A glutamine on a helix of this target, an Lrp/AsnC family transcriptional regulator from Pectinatus, lay against both CDR1 and CDR2 of the starting nanobody. Every structure and change in binding described here came from a prediction model, with nothing measured at the bench.

The target sequence was MDNLDIKILYLLKENSRITIKEISKKINLTAPAVKSRINKLVESKLIESFTIKISRSLEKRNLIAFITLFMKTTAHAQLQHFLKNNICVVEAYRISGQGCYLIKVIYENDDELVAFLNNISLYGTHQINTTIEQVK

The starting nanobody was DVQLVESGGGLVQPGGSLRLSCAASESISSDENMAWYRQGPGEQRELVAVIDSEGDAIYADSVKGRFTISRDNAKNMVYLLMSNLRPEDTAVYYCNREGKGPWGQGTQVTVSS

Co-folded model of the target and the binder:
Amino acid sequence: MDNLDIKILYLLKENSRITIKEISKKINLTAPAVKSRINKLVESKLIESFTIKISRSLEKRNLIAFITLFMKTTAHAQLQHFLKNNICVVEAYRISGQGCYLIKVIYENDDELVAFLNNISLYGTHQINTTIEQVK
Amino acid sequence: DVQLVESGGGLVQPGGSLRLSCAASESISSDENMAWYRQGPGEQRELVAVIDSEGDAIYADSVKGRFTISRDNAKNMVYLLMSNLRPEDTAVYYCNREGKGPWGQGTQVTVSS
Repeated sequence: MDNLDIKILYLLKENSRITIKEISKKINLTAPAVKSRINKLVESKLIESFTIKISRSLEKRNLIAFITLFMKTTAHAQLQHFLKNNICVVEAYRISGQGCYLIKVIYENDDELVAFLNNISLYGTHQINTTIEQVK
Repeated sequence: DVQLVESGGGLVQPGGSLRLSCAASESISSDENMAWYRQGPGEQRELVAVIDSEGDAIYADSVKGRFTISRDNAKNMVYLLMSNLRPEDTAVYYCNREGKGPWGQGTQVTVSS
């Protein structure tokens, strides 16, 4: 990966709808060369995906909570597999300091949140913070 | 989607034993965790035991030492061996992929003198 690839990544990161023509003008490459470089960045997973964010008002599952899990077992691999495959989990981290894991979940209603907490109950104890307002 | 059918429940005296079975309609991915839950009358469904693909299991404190979860991936089966049963173990028992997919009808376990 060279400086031209880095420039392409930055331009796409600022505006993912930037055209290949606009990129080619900004970095002085031909359109086919820009297209070829983007394709290689995708193939190598340096561009992981192209996606959109939709309004949370269109999502059924739009409530957010943060869970700090304090493990009482050594079953880290088992827990990590559950977290990777659970639809409510949007982010999960093995953390230093206080707690063992910090987990961001999205959920539709209290029943769904309770079900999630029940599913992690054997791994340890938890603290939960539901969100009041998203600032950024 | 994978259907799970629980069986093996029944009426048993305190101190007795039962072996529950869970049959899957299709192959369960060898990397999925499998679990048993139970639900008493008017109660929330409670996680009882989890077994990973390596055969390592964790248990609720209320059943540790009395219940054993096991799996046979070749036969698409999950088992719960319950021993030294107590009246408080009375519940409908369900197997599930830790909350993934549909729940079965469950199998009733009743521990009564």

Numbering ran sequentially along each chain, without an antibody scheme. The glutamine was target Q78, in a mostly helical site that included H81, F82, N118, N119, L122 and Y123. Each round mutated the best design so far, called the reference, and was compared with it.

Round 1 changed D to S at position 31 in CDR1, where the binder's backbone hydrogen-bonded to target H81. For this variant, predicted affinity stayed about level, and the reference was unchanged. Serine kept the bond, which probably had little need of the acidic side chain.

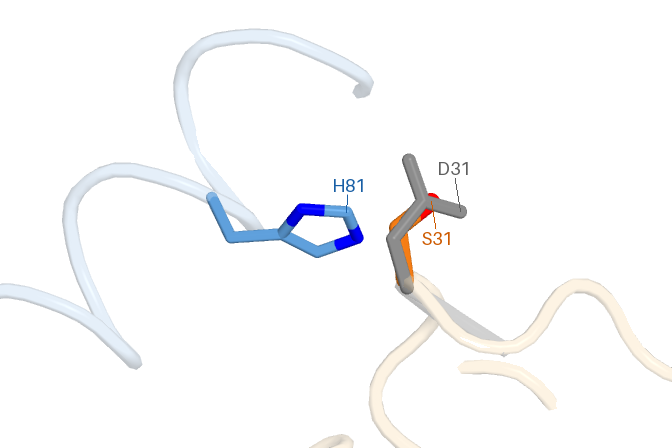
D to S at position 31 beside target H81, with the old side chain gray, the new one orange and target residues blue. These views use one predicted model apiece and draw its polar contacts as dashes; the text goes by what most predictions agree on, which may be fewer bonds.

Round 2 tried D to F at position 52 in CDR2, whose aspartate rested against target Q78. The computed call was that binding went far down. The model could not settle on a pose, perhaps because a large hydrophobic ring suited the polar glutamine poorly.

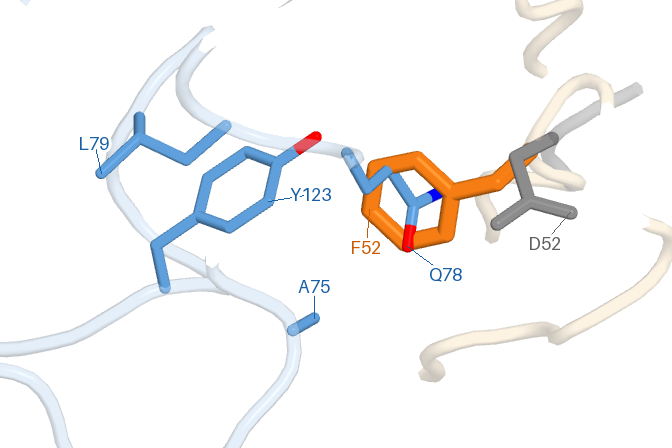
D to F at position 52, overlaid on the reference pose near target Q78 and Y123.

Round 3 made E to D at position 98 in CDR3. The glutamate lay against target F82 and hydrogen-bonded to Y123, while its backbone bonded to N119. Carrying aspartate, the binder was predicted to attach much less firmly, with no reliable placement. The charge was the same but the side chain was one carbon shorter, suggesting that reach mattered.

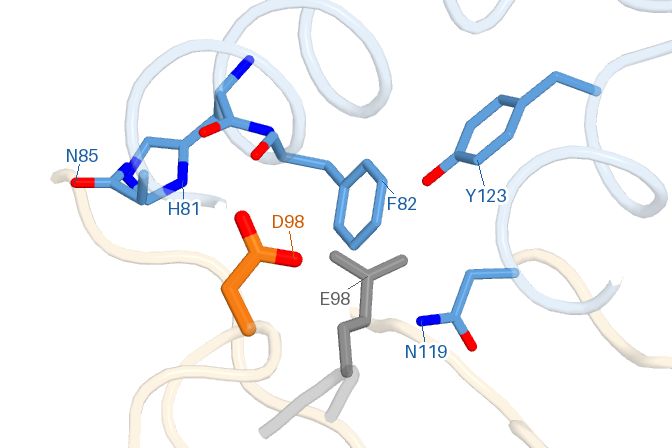
E to D at position 98, with target F82, N119 and Y123.

Round 4 introduced K to T at position 100, a CDR3 residue without a steady target contact. After this mutation, the binder was expected to bind far more loosely, and its pose became uncertain. The contacts offered no explanation.

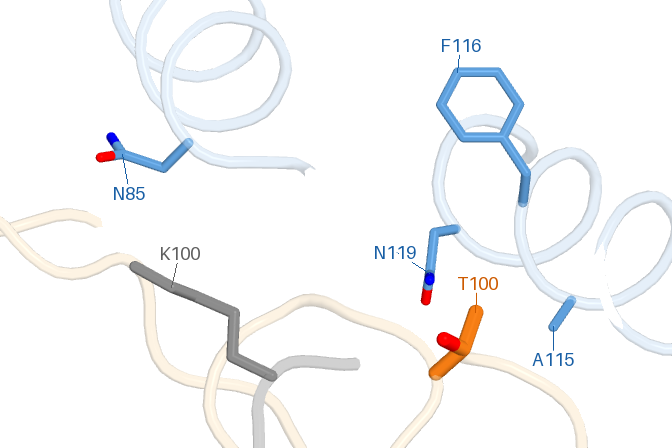
K to T at position 100, overlaid on the reference pose near target F116 and N119.

Round 5 changed N to F at position 33 in CDR1, where asparagine hydrogen-bonded to the backbone of target Q78. Predicted affinity fell sharply, and no dependable complex emerged. Phenylalanine's side chain could not make that bond, and its bulk may also have crowded the helix.

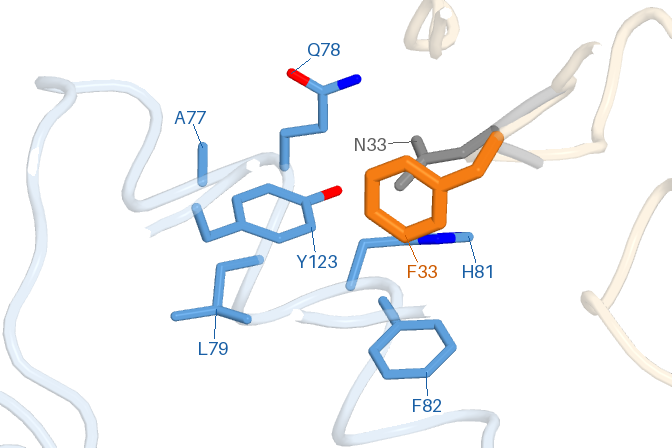
N to F at position 33, overlaid on the reference pose near target Q78, H81 and F82.

Round 6 paired I to F at position 51 with D to E at position 56, both CDR2 residues that only grazed target Q78. Computed binding was far down, with no trustworthy pose. The larger side chains may have disturbed the loop, but neither could be singled out.

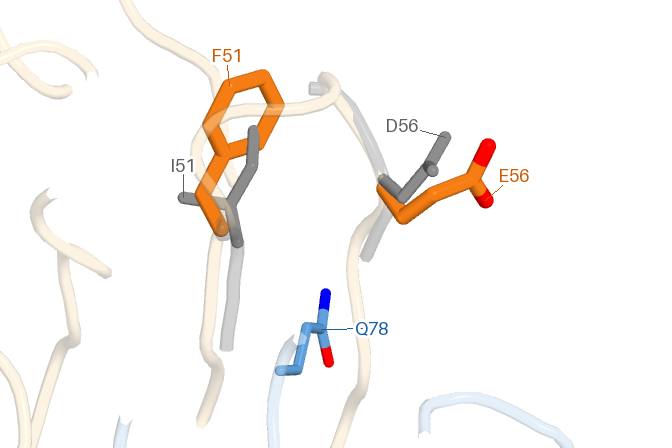
I to F at position 51 and D to E at position 56, with target Q78.

Round 7 combined D to T at position 56, at the edge of target Q78, with G to T at position 99 in CDR3, which brushed N119. The binder was predicted to attach less firmly. Binder T56 stayed marginal, T99 met target F82 and N85, and I58 reached target T73, but binder E98 lost its backbone bond to N119. Replacing the flexible glycine may have shifted CDR3 at a cost that outweighed the new contacts, though it was not tested alone.

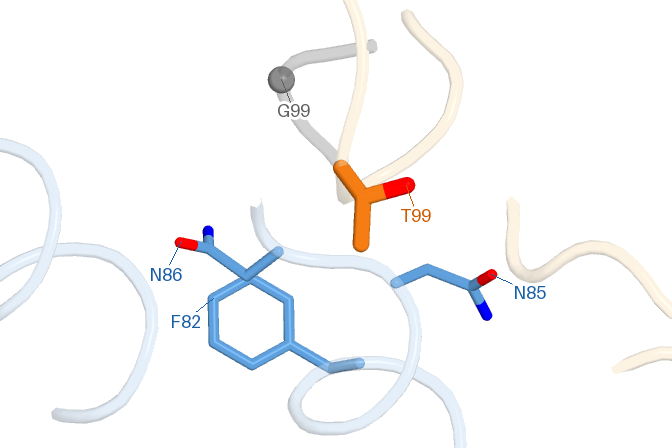
G to T at position 99 near target F82 and N85, with the old binder overlaid on the new pose.

Round 8 made D to T at position 31, whose backbone bonded to target H81, and I to L at position 58 in CDR2, which leaned on target L122 and Y123. The binder was expected to bind tighter, and this variant became the reference. Binder T31 only skimmed H81, while L58 kept both partners and added target T73. Framework L47 also gained contact with target N118. Leucine branches farther from the backbone than isoleucine and may have fitted this largely hydrophobic patch better, although the gain belonged to the pair.

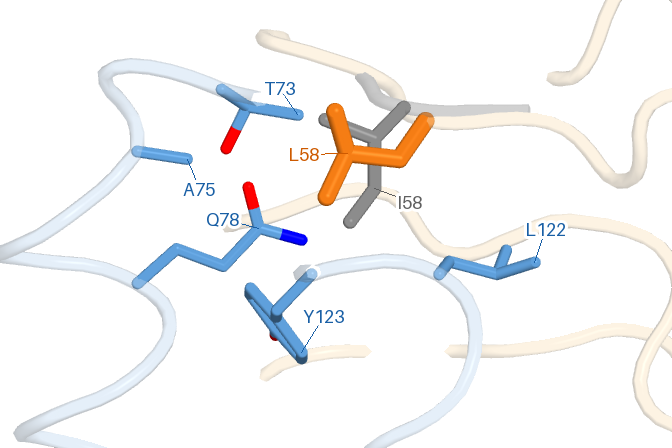
I to L at position 58, with target T73, L122 and Y123.

Round 9 joined E to R at position 32 in CDR1, which lightly touched target H81, with E to S at position 98, the partner of target F82, N119 and Y123. Predicted affinity dropped steeply, and the model found no convincing placement. Serine probably lacked reach, as aspartate had, but the charge reversal at 32 could also have contributed.

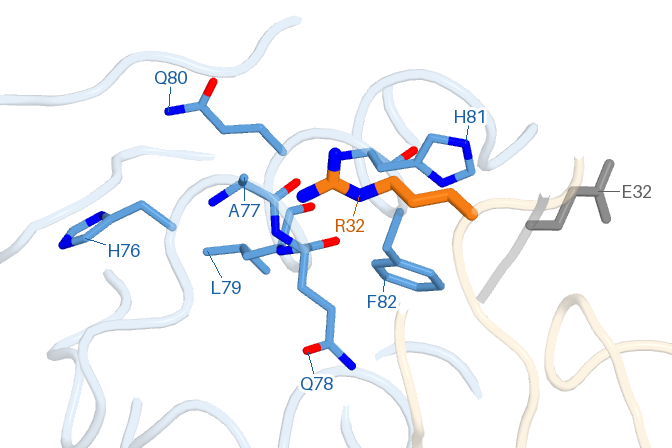
E to R at position 32, overlaid on the reference pose near target Q78 and H81.

Round 10 tried E to Q at position 98, replacing the glutamate that met target F82, N119 and Y123. Computed binding was up, and the mutation was carried forward in a new reference. Glutamine kept the F82 contact and the Y123 bond, and now lay against N119 and hydrogen-bonded to that residue's backbone. In CDR2, binder V50 made contact with target Q78, as it had at the start, and the backbone of D56 bonded to it. The amide likely helped by keeping glutamate's length while adding a hydrogen-bond donor and removing a charge beside aromatic rings.

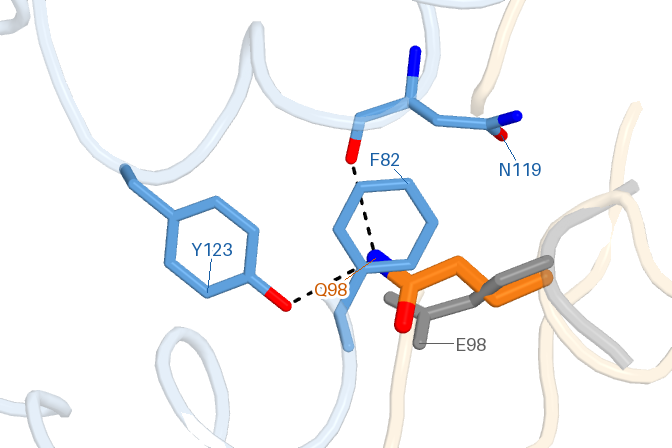
E to Q at position 98, with target F82, N119 and Y123.

Round 11 changed D to T at position 52, against target Q78. Carrying threonine, the binder was predicted to hold less firmly. The Q78 contact remained, so contacts did not account for the loss. Taken with the phenylalanine result, it hinted that aspartate's shape or charge suited this spot.

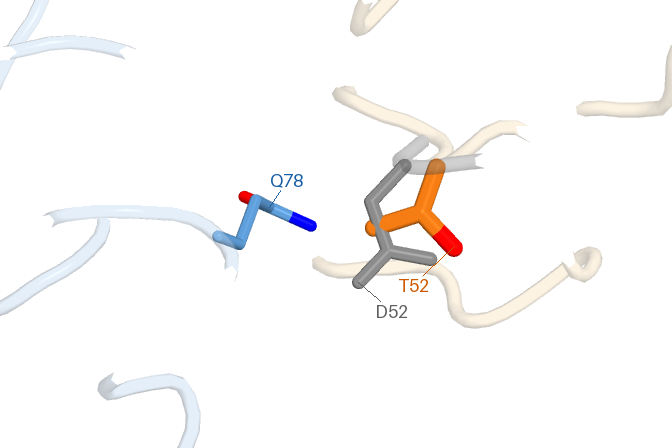
D to T at position 52, beside target Q78.

Round 12 combined N to E at position 33, bonded to the backbone of target Q78, with Q to G at position 98, which engaged target F82, N119 and Y123. The binder was expected to bind far more loosely, and its position was unresolved. Both hydrogen-bonding amides were gone, and either loss might have been enough.

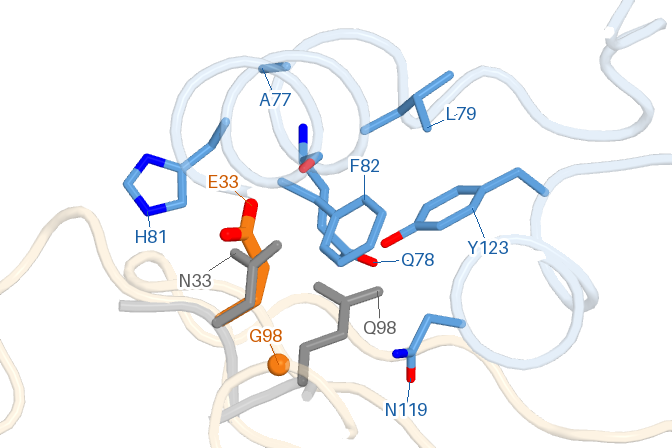
N to E at position 33 and Q to G at position 98, overlaid on the reference pose near target Q78, F82, N119 and Y123.

Round 13 paired N to E at position 33 with D to H at position 52, both neighbors of target Q78. Predicted affinity fell a long way, again without a credible pose. Glutamate could not donate a hydrogen bond as asparagine could, and histidine put a ring at 52, so both were plausible causes.

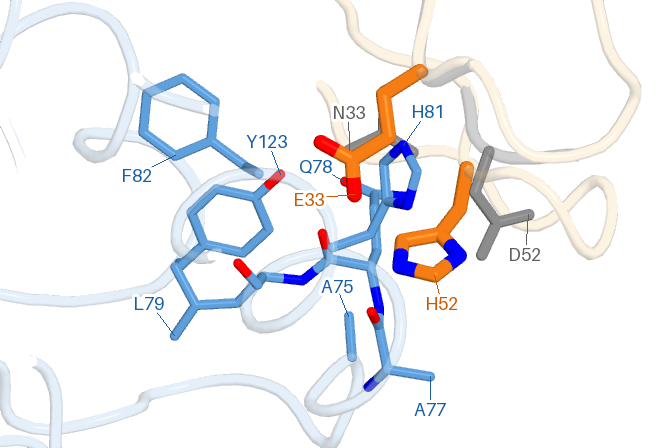
N to E at position 33 and D to H at position 52, overlaid on the reference pose around target Q78.

Round 14 made L to V at position 58, which touched target T73, L122 and Y123, and Q to W at position 98, which met F82 and bonded to N119 and Y123. Computed binding was down. Valine lost T73, and tryptophan kept only F82, without either hydrogen bond. Binder D61 gained a salt bridge to target K72, which apparently did not make up for the combined losses.

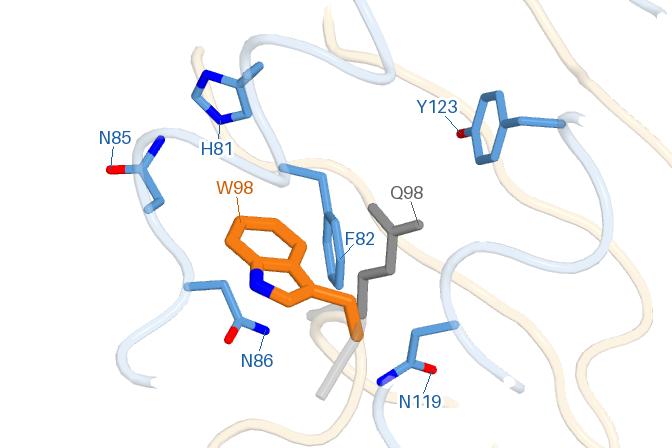
Q to W at position 98, with target F82, N119 and Y123.

Round 15 introduced N to Y at position 33 and D to V at position 56, both hydrogen-bonded to target Q78, the latter through its own backbone. The binder was predicted to attach far less firmly and could not be placed with confidence. This echoed phenylalanine at 33, though valine's share was unknown.

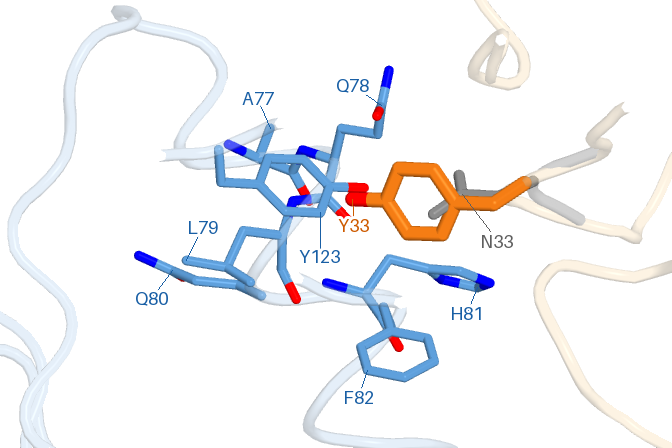
N to Y at position 33, overlaid on the reference pose near target Q78, H81 and F82.

Round 16 combined V to A at position 50, against target Q78, with L to F at position 58, against target T73, L122 and Y123. The binder was expected to bind much more loosely, with no well-defined pose. Alanine may have left a gap, or phenylalanine may have overfilled its patch.

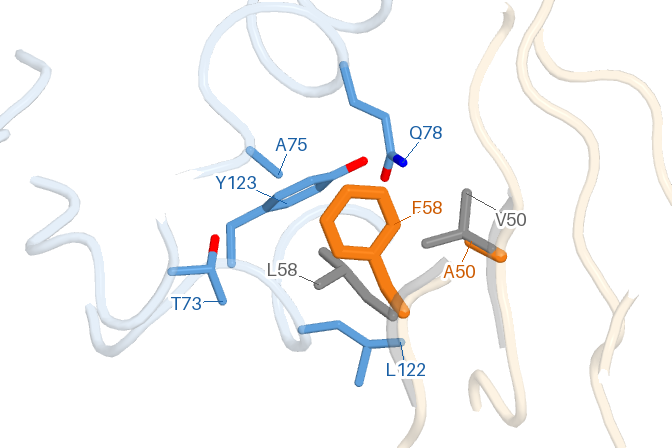
V to A at position 50 and L to F at position 58, overlaid on the reference pose near target T73, Q78, L122 and Y123.

The best design overall came from round 10 and carried D to T at position 31, I to L at position 58 and E to Q at position 98. It was predicted to bind far better than the start, with moderate confidence in the modelled interface.

Its sequence was DVQLVESGGGLVQPGGSLRLSCAASESISSTENMAWYRQGPGEQRELVAVIDSEGDALYADSVKGRFTISRDNAKNMVYLLMSNLRPEDTAVYYCNRQGKGPWGQGTQVTVSS

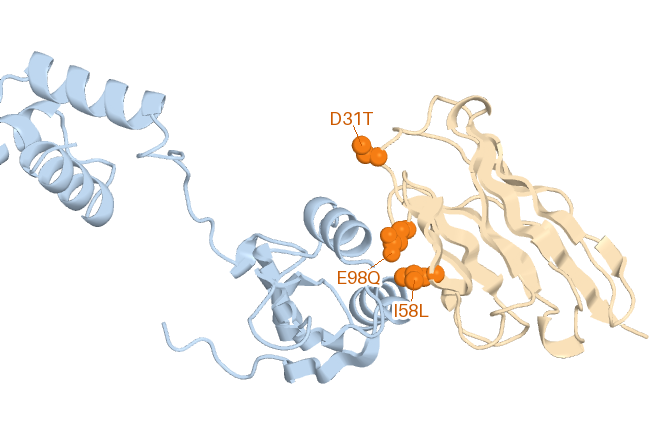
The whole final complex, with the target pale blue, the binder pale orange and side chains that differ from the start as orange spheres.

The predictions favored a binder with a long, neutral amide at 98, lying against target F82 and bonding to N119 and Y123, and a medium aliphatic side chain at 58, with leucine spanning target T73, L122 and Y123. Around target Q78, they favored keeping binder N33, V50 and D52, with D56 adding a backbone bond. Framework Y37, R45 and L47, never varied, held the target's N118, N119 and L122. Position 31 bonded to target H81 through its backbone in the final design and tolerated small polar residues. The changes to avoid were shortening the side chain at 98, placing rings at 33 or 52, and swapping K100 for threonine despite its lack of steady contact. Rings at 51, 58 and 98 also fared poorly in the predictions, though each was tried only alongside another mutation.